A leucine sits on an exposed helix of L-2,4-diaminobutyric acid acetyltransferase from Burkholderiales, among mostly polar neighbours. This helix, with the loop and strand that follow it, forms the main site for a 67-residue helical minibinder. All structures and binding outcomes described here come from computational prediction rather than measurement.

Target sequence: MNAPALAPAPTLDRQPTLRQPQQHDGAALHSLIAACPPLDLNAIYAYLLLCLHHAQTSVVAEIDGKLVGAITAYIPPEQPDTLFVWQVAVAPQQRGQGLGRRMLRHLLSGCIAPRGLRWMETTISPSNQASSRLFTHFALQHAAGCTTATLFVADDFGESGHEEERLYKIGPWDRVA

Starting binder: SFQAKIDILKEVYEKAQAGEKISQELLDEAIQVLLDGITNGAFARFIEENGYTDLYYKAREIVLALD

Computed backbone of the complex, before any changes:
């Protein structure tokens, strides 16, 4: 008899598996983002294009075929030494278990280091302290610098009521990777 | 000031040694000070010249273990 009901979450048995997104993940990714306020939810089509064109710079986390985490990211054409992290999503039931940090480490070792990228960038609203802690802790853990500046002012979002977005620039990674 | 930044690291160290809870606000401040020690050459020199290197790395270990 080997069926523990609601088994304790052993690190191996219930750990999410990290992989690149696949073309068919767009709807599941959309649903994951929808479950993660305050993240902006975009059209499903945007996530389909992300999975098609930016799979190699992104990561999803999966348990039993269900997405429980994701980092959507790309290399801006005008900043070819930079990985821009668009969204970091961790399903509510997976929070507090280090999944965001695992996904960032996956991108550091699997994307940033092999390509010789120098910078990781992202934007974070001031009220999103969880994301700020994730990225500043990640920078500190890897002995990387982290500077911030306003990138998008609230007016750039029109009349949506959206906060400003501050740019976090983390690196250089060629000294720490 | 640089000494004010050191005082934040001292508070983290002292609370950890006393077994006291370290607030999230203090942790957030300490992370910023520790990052400044990476990116700000003048602060890095101040740390070294004034004998704060050991405190800096002890505070770093505490912060990384809690966060």
């Amino acid at each position: 008899m080997n069926a523990p009901a609601l088994a304790p979450a052993p690190t191996l048995d219930r750990q999410p598996t990290l992989r690149q997104p696949q073309q068919h993940d767009g709807a599941a990714l959309h649903s994951l983002i929808a479950a993660c306020p305050p993240l902006d939810l975009n059209a499903i089509y945007a996530y389909l294009l992300l999975c098609l064109h930016h799979a190699q710079t992104s990561v999803v986390a999966e348990i039993d075929g269900k997405l429980v985490g994701a980092i959507t990211a790309y290399i801006p054409p005008e900043q070819p030494d930079t990985l821009f992290v668009w969204q970091v999503a961790v399903a509510p039931q997976q929070r507090g278990q280090g999944l965001g940090r695992r996904m960032l480490r996956h991108l550091l070792s699997g994307c940033i280091a092999p390509r010789g990228l120098r910078w990781m960038e992202t934007t974070i609203s001031p009220s999103n302290q969880a994301s700020s802690r994730l990225f500043t802790h990640f920078a500190l853990q890897h002995a990387a610098g982290c500077t911030t500046a306003t990138l998008f002012v609230a007016d750039d979002f029109g009349e949506s009521g959206h906060e400003e977005e501050r740019l976090y620039k983390i690196g250089p990674w060629d000294r720490v990777a | 000031s640089f000494q004010a930044k050191i005082d934040i690291l001292k508070e983290v160290y002292e609370k950890a040694q006393a077994g006291e809870k370290i607030s999230q606000e203090l942790l957030d401040e300490a992370i910023q000070v520790l990052l400044d020690g990476i990116t700000n050459g003048a602060f890095a020199r101040f740390i070294e010249e004034n004998g704060y290197t050991d405190l800096y790395y002890k505070a770093r270990e505490i912060v990384l273990a809690l966060d």

The leucine is the target's Leu140. The binder's second helix runs past it, from the target's Arg133 to Cys146, while the fourth helix meets His137, Leu140 and Gln141. Each variant is compared with the reference, the best design so far, which is initially the starting binder.

## Variant 1: Arg60Val

The binder's Arg60, in helix 4, hydrogen-bonds to the backbone of the target's Leu140 and Gln141. After Arg60Val, the predicted affinity is lower. Valine keeps no steady contact with the target. Backbone carbonyls near the end of a helix suit a long hydrogen-bond donor, and valine probably fails through lacking both the reach and the donor groups.

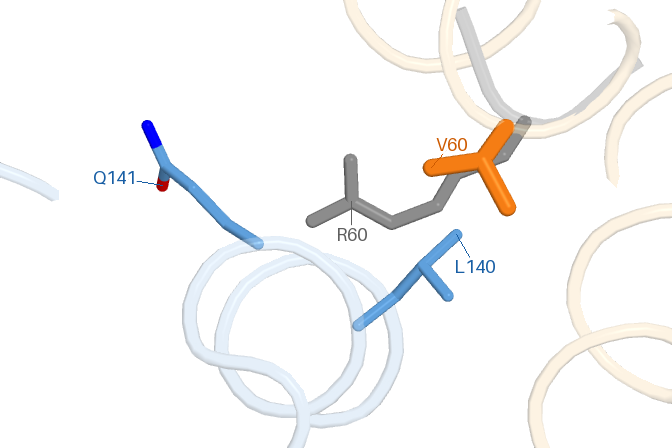
Arg60Val beside the target's Leu140 and Gln141, with the old side chain gray, the new one orange and target residues blue. In every panel, a dashed line is a polar contact in that particular model; only those that persist from model to model count as bonds in the text.

## Variant 2: Arg60Phe

Arg60Phe puts an aromatic ring in place of the same backbone-binding arginine. Introducing it greatly decreases the predicted affinity, and the binder can no longer be placed reliably on the target. Neither valine nor phenylalanine can donate a side-chain hydrogen bond, which suggests that hydrophobic bulk cannot replace arginine's polar tip.

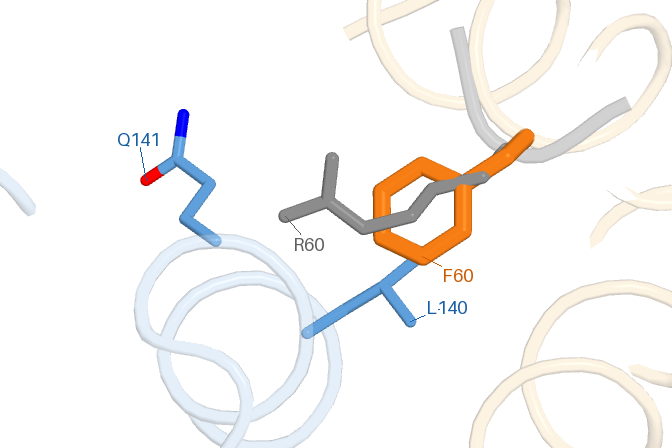
Arg60Phe with the target's Leu140 and Gln141.

## Variant 3: Ile38Phe

The binder's Ile38, in helix 2, rests against the target's loop residues Ala143 and Ala144. Predicted affinity after Ile38Phe stands far below that of the reference. No dependable binding arrangement emerges. Alanines offer a shallow surface close to the backbone, which may leave little room for a rigid ring.

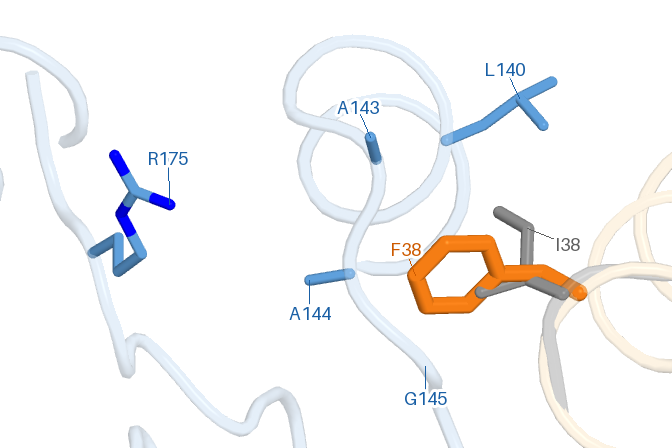
Ile38Phe near the target's Leu140, Ala143, Ala144, Gly145 and Arg175.

## Variant 4: Leu35Phe

The binder's Leu35 nestles among the target's Thr136, Ala139, Leu140 and Cys146, between helix and strand. The binder bearing Leu35Phe is predicted to underperform the reference by a wide margin. Its position on the target becomes uncertain. Leucine plausibly fills this hollow already, so a larger side chain would push the surfaces apart.

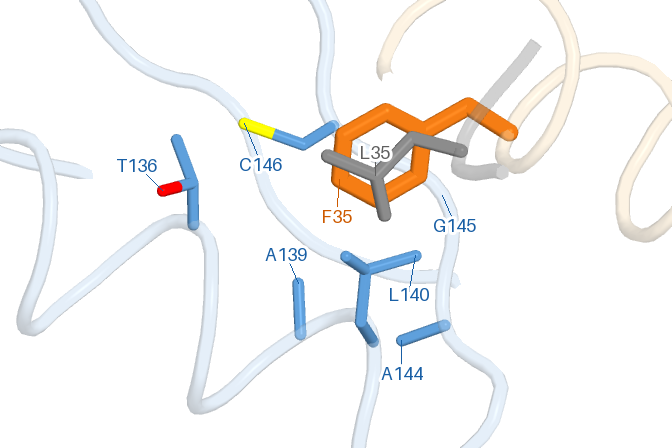
Leu35Phe among the target's Thr136, Ala139, Leu140 and Cys146.

## Variant 5: Leu34Ile

The binder's Leu34 lies against the target's Leu140. After Leu34Ile, the computed affinity is much lower, and the complex has no well-defined geometry. The two side chains are isomers, so shape is the likely issue. Isoleucine branches next to the backbone, which redistributes its bulk and makes it somewhat less favourable in a helix.

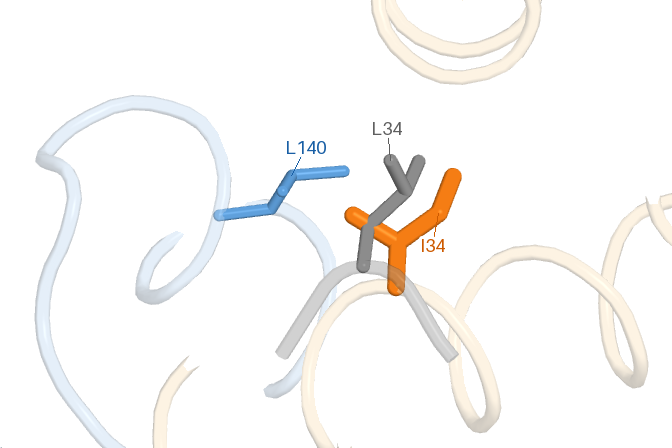
Leu34Ile beside the target's Leu140.

## Variant 6: Leu64Ile

In helix 4, the binder's Leu64 touches the target's His137, Leu140 and Gln141. Introducing Leu64Ile sharply decreases the predicted affinity. There is no trustworthy placement from which to read new contacts. Since the side chain stays nonpolar, the result suggests that this patch needs leucine's particular shape as well as its hydrophobicity.

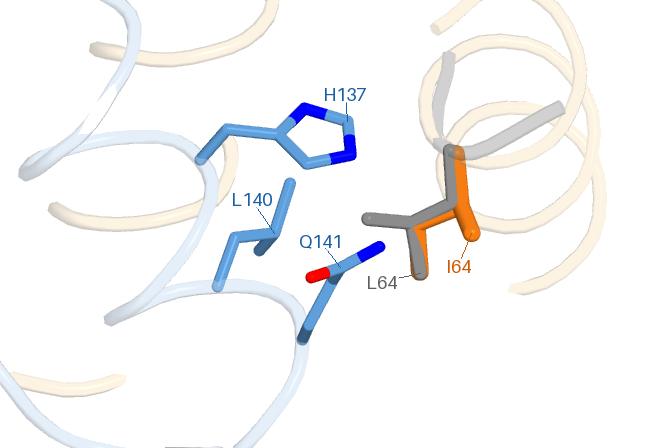
Leu64Ile with the target's His137, Leu140 and Gln141.

## Variant 7: Gln32Tyr

The binder's Gln32, in helix 2, only grazes the target's Thr136. Predicted affinity after Gln32Tyr stands above that of the reference. The tyrosine settles against Thr136 and hydrogen-bonds to the target's Tyr168, while the binder's Arg60 gains a packing contact with Leu140. Tyrosine probably suits this spot because its ring covers nonpolar surface and carries a hydroxyl out to a polar partner. This variant becomes the reference.

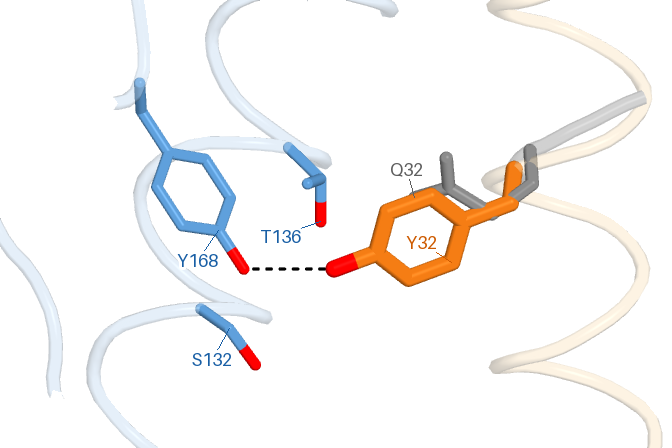
Gln32Tyr near the target's Ser132, Thr136 and Tyr168.

## Variant 8: Asp28Tyr

The binder's Asp28 forms a salt bridge with the target's Arg133. The binder bearing Asp28Tyr falls far short of the reference in predicted affinity. Tyrosine hydrogen-bonds to the target's Ser132 and leans on both Ser132 and Arg133, but the charge pairing is gone. The binder's Gln24 also loses Arg133, and its Asp67 loses a salt bridge with the target's Arg101. The new contacts apparently cannot repay these losses, so Asp28 stays.

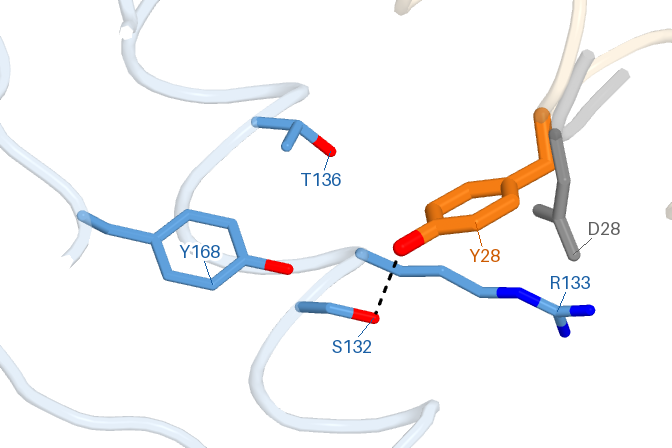
Asp28Tyr with the target's Ser132, Arg133, Thr136 and Tyr168.

## Variant 9: Asp67Ser

In the reference, the binder's C-terminal Asp67 pairs with the target's Arg101 and touches His137. After Asp67Ser, the predicted affinity is higher. Serine keeps the His137 contact and hydrogen-bonds to Arg101 through its own backbone. The contacts alone do not explain why giving up a salt bridge helps, though a smaller side chain may let the chain end settle more easily. The reference now carries Gln32Tyr + Asp67Ser.

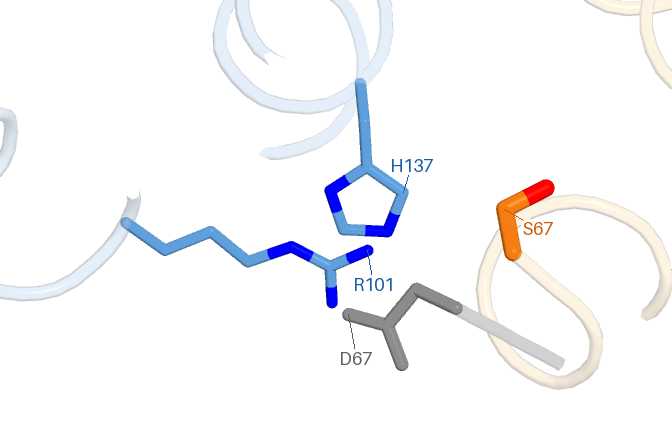
Asp67Ser beside the target's Arg101 and His137.

## Variant 10: Thr39Ala

The binder's Thr39, in helix 2, now hydrogen-bonds to the backbone of the target's Cys146. Introducing Thr39Ala decreases the predicted affinity. Alanine merely brushes Gly145, Cys146 and Thr147, and the binder's Ser67 loses its bond to Arg101. The missing hydroxyl is a likely cause, since the exposed backbone of a strand offers polar groups that a methyl cannot satisfy.

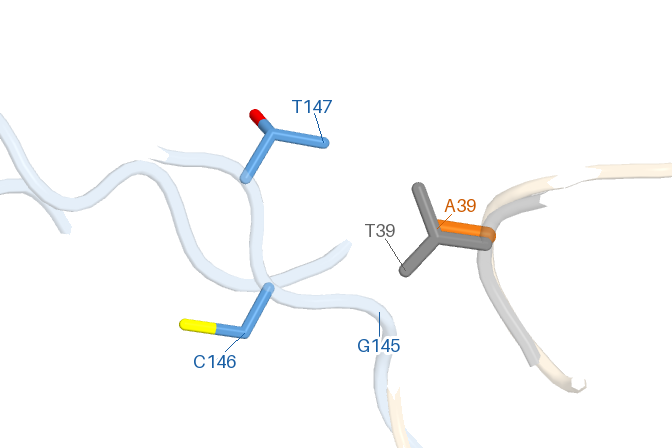
Thr39Ala along the target's Gly145, Cys146 and Thr147.

## Variant 11: Leu64Glu

Leu64Glu places a charge where the binder's leucine meets the target's His137, Leu140 and Gln141. Predicted affinity after this substitution stands far below that of the reference. Glutamate makes only glancing contact with Leu140 and Gln141. The binder's Ser67 gains a hydrogen bond to His137 but loses the one to Arg101, while Ile38 leaves Ala144 and Arg60 releases the Gln141 backbone. Together with Leu64Ile, this points to a need for close nonpolar fit, which may also steady distant contacts.

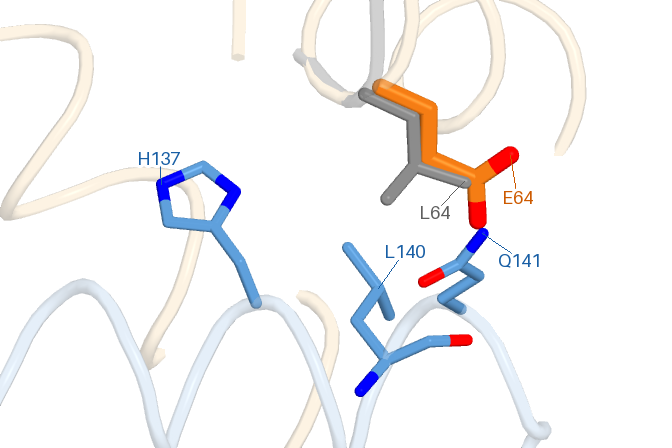
Leu64Glu with the target's His137, Leu140 and Gln141.

## Variant 12: Gln24Phe

The binder's Gln24, early in helix 2, lies along the target's Arg133. The binder bearing Gln24Phe is predicted to perform much worse than the reference. Phenylalanine scarcely meets the arginine. Aromatic rings can stack on arginine, but a flexible polar side chain seems better suited here. The small change in contacts does not fully account for so large a drop.

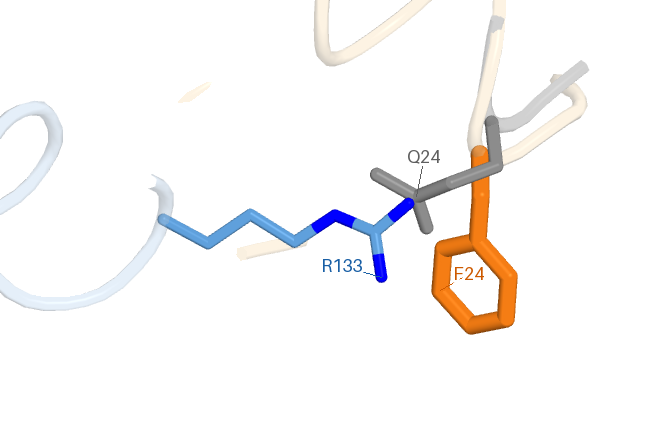
Gln24Phe beside the target's Arg133.

## Variant 13: Leu34Tyr

Leu34Tyr replaces the binder's leucine, which contacts the target's Leu140, with a larger and partly polar ring. After this substitution, the predicted affinity is far lower, and no reliable docking arrangement is found. With isoleucine also disfavoured, the position appears sensitive to exact shape, whether against Leu140 or within the binder's own fold.

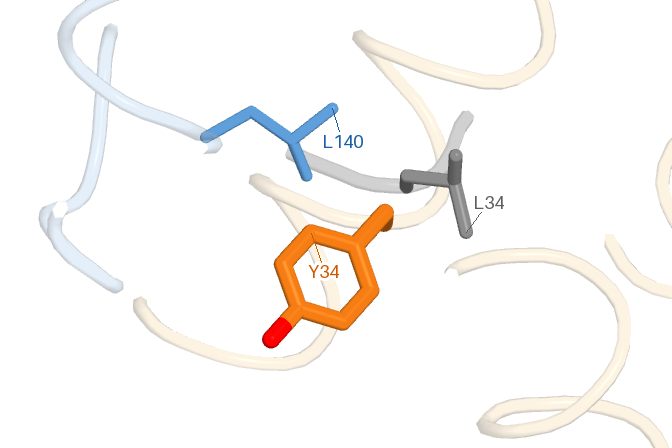
Leu34Tyr beside the target's Leu140.

## Variant 14: Tyr32Leu

The binder's Tyr32 covers the target's Thr136 and hydrogen-bonds to Tyr168. Introducing Tyr32Leu decreases the predicted affinity. Leucine only skims Thr136, as the original glutamine did, and makes no bond to Tyr168. Hydrophobicity alone therefore seems insufficient, although these variants do not separate the value of the ring from that of its hydroxyl. Tyr32 is retained.

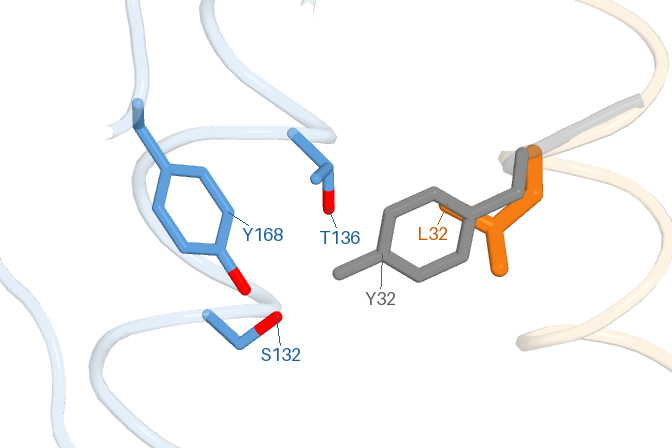
Tyr32Leu near the target's Ser132, Thr136 and Tyr168.

## Variant 15: Asp28Ser

Asp28Ser puts a small, neutral side chain in place of the binder's salt-bridge partner for the target's Arg133. Predicted affinity then stands far below that of the reference. Serine hardly reaches Arg133, and the binder's Gln24 again loses its contact there. Its Thr39 trades the Cys146 hydrogen bond for contact with Gly145. Both a large and a small neutral replacement fare poorly, which implicates the lost negative charge.

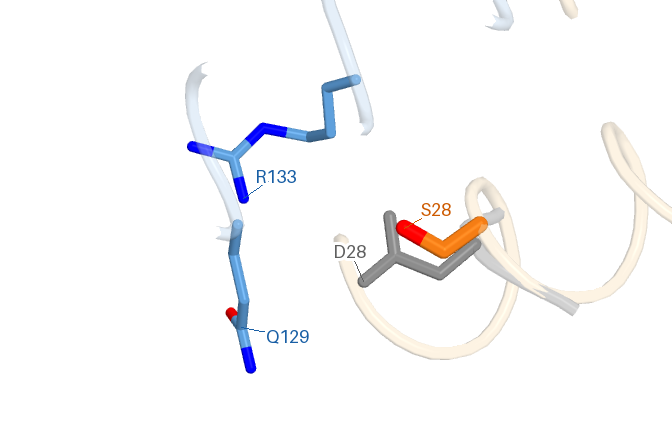
Asp28Ser with the target's Gln129 and Arg133.

## What the target asks of a binder

The best design overall is variant 9, carrying Gln32Tyr + Asp67Ser. It has a confidently modelled interface and a predicted affinity far above that of the starting binder.

Final binder: SFQAKIDILKEVYEKAQAGEKISQELLDEAIYVLLDGITNGAFARFIEENGYTDLYYKAREIVLALS

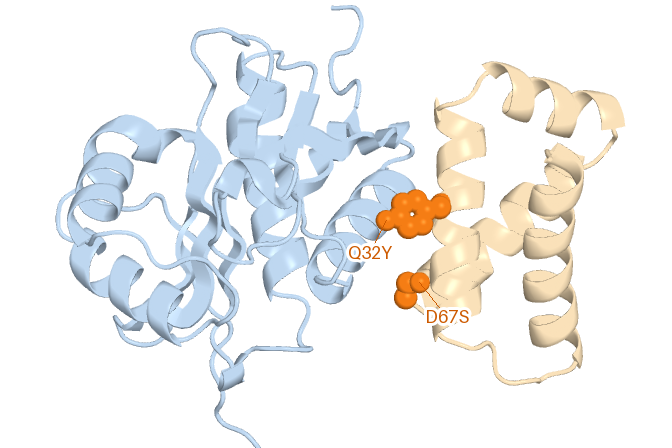
The whole final complex, with the target pale blue, the binder pale orange and the side chains that differ from the start as orange spheres.

The predictions favour a closely fitted aliphatic centre around the target's Leu140. The binder supplies it with leucines at 34, 35 and 64, together with Ile38 against the alanine loop and Ile31, which was not varied.

Around this centre, the predictions favour polar groups matched to specific partners. The binder's Asp28 offers a negative charge to Arg133, with Gln24 alongside. Tyr32 spans Thr136 and Tyr168, Thr39 gives a hydroxyl to the Cys146 backbone, and Arg60 reaches the backbone of Leu140 and Gln141. At position 67, serine is preferred to aspartate, with the binder's backbone engaging Arg101.

The changes to avoid, on these predictions, are aromatic rings at binder positions 24, 34, 35 and 38, isoleucine at 34 or 64, and a negative charge at 64. So are substitutions that remove the charge at 28 or the hydrogen-bonding groups at 32, 39 and 60.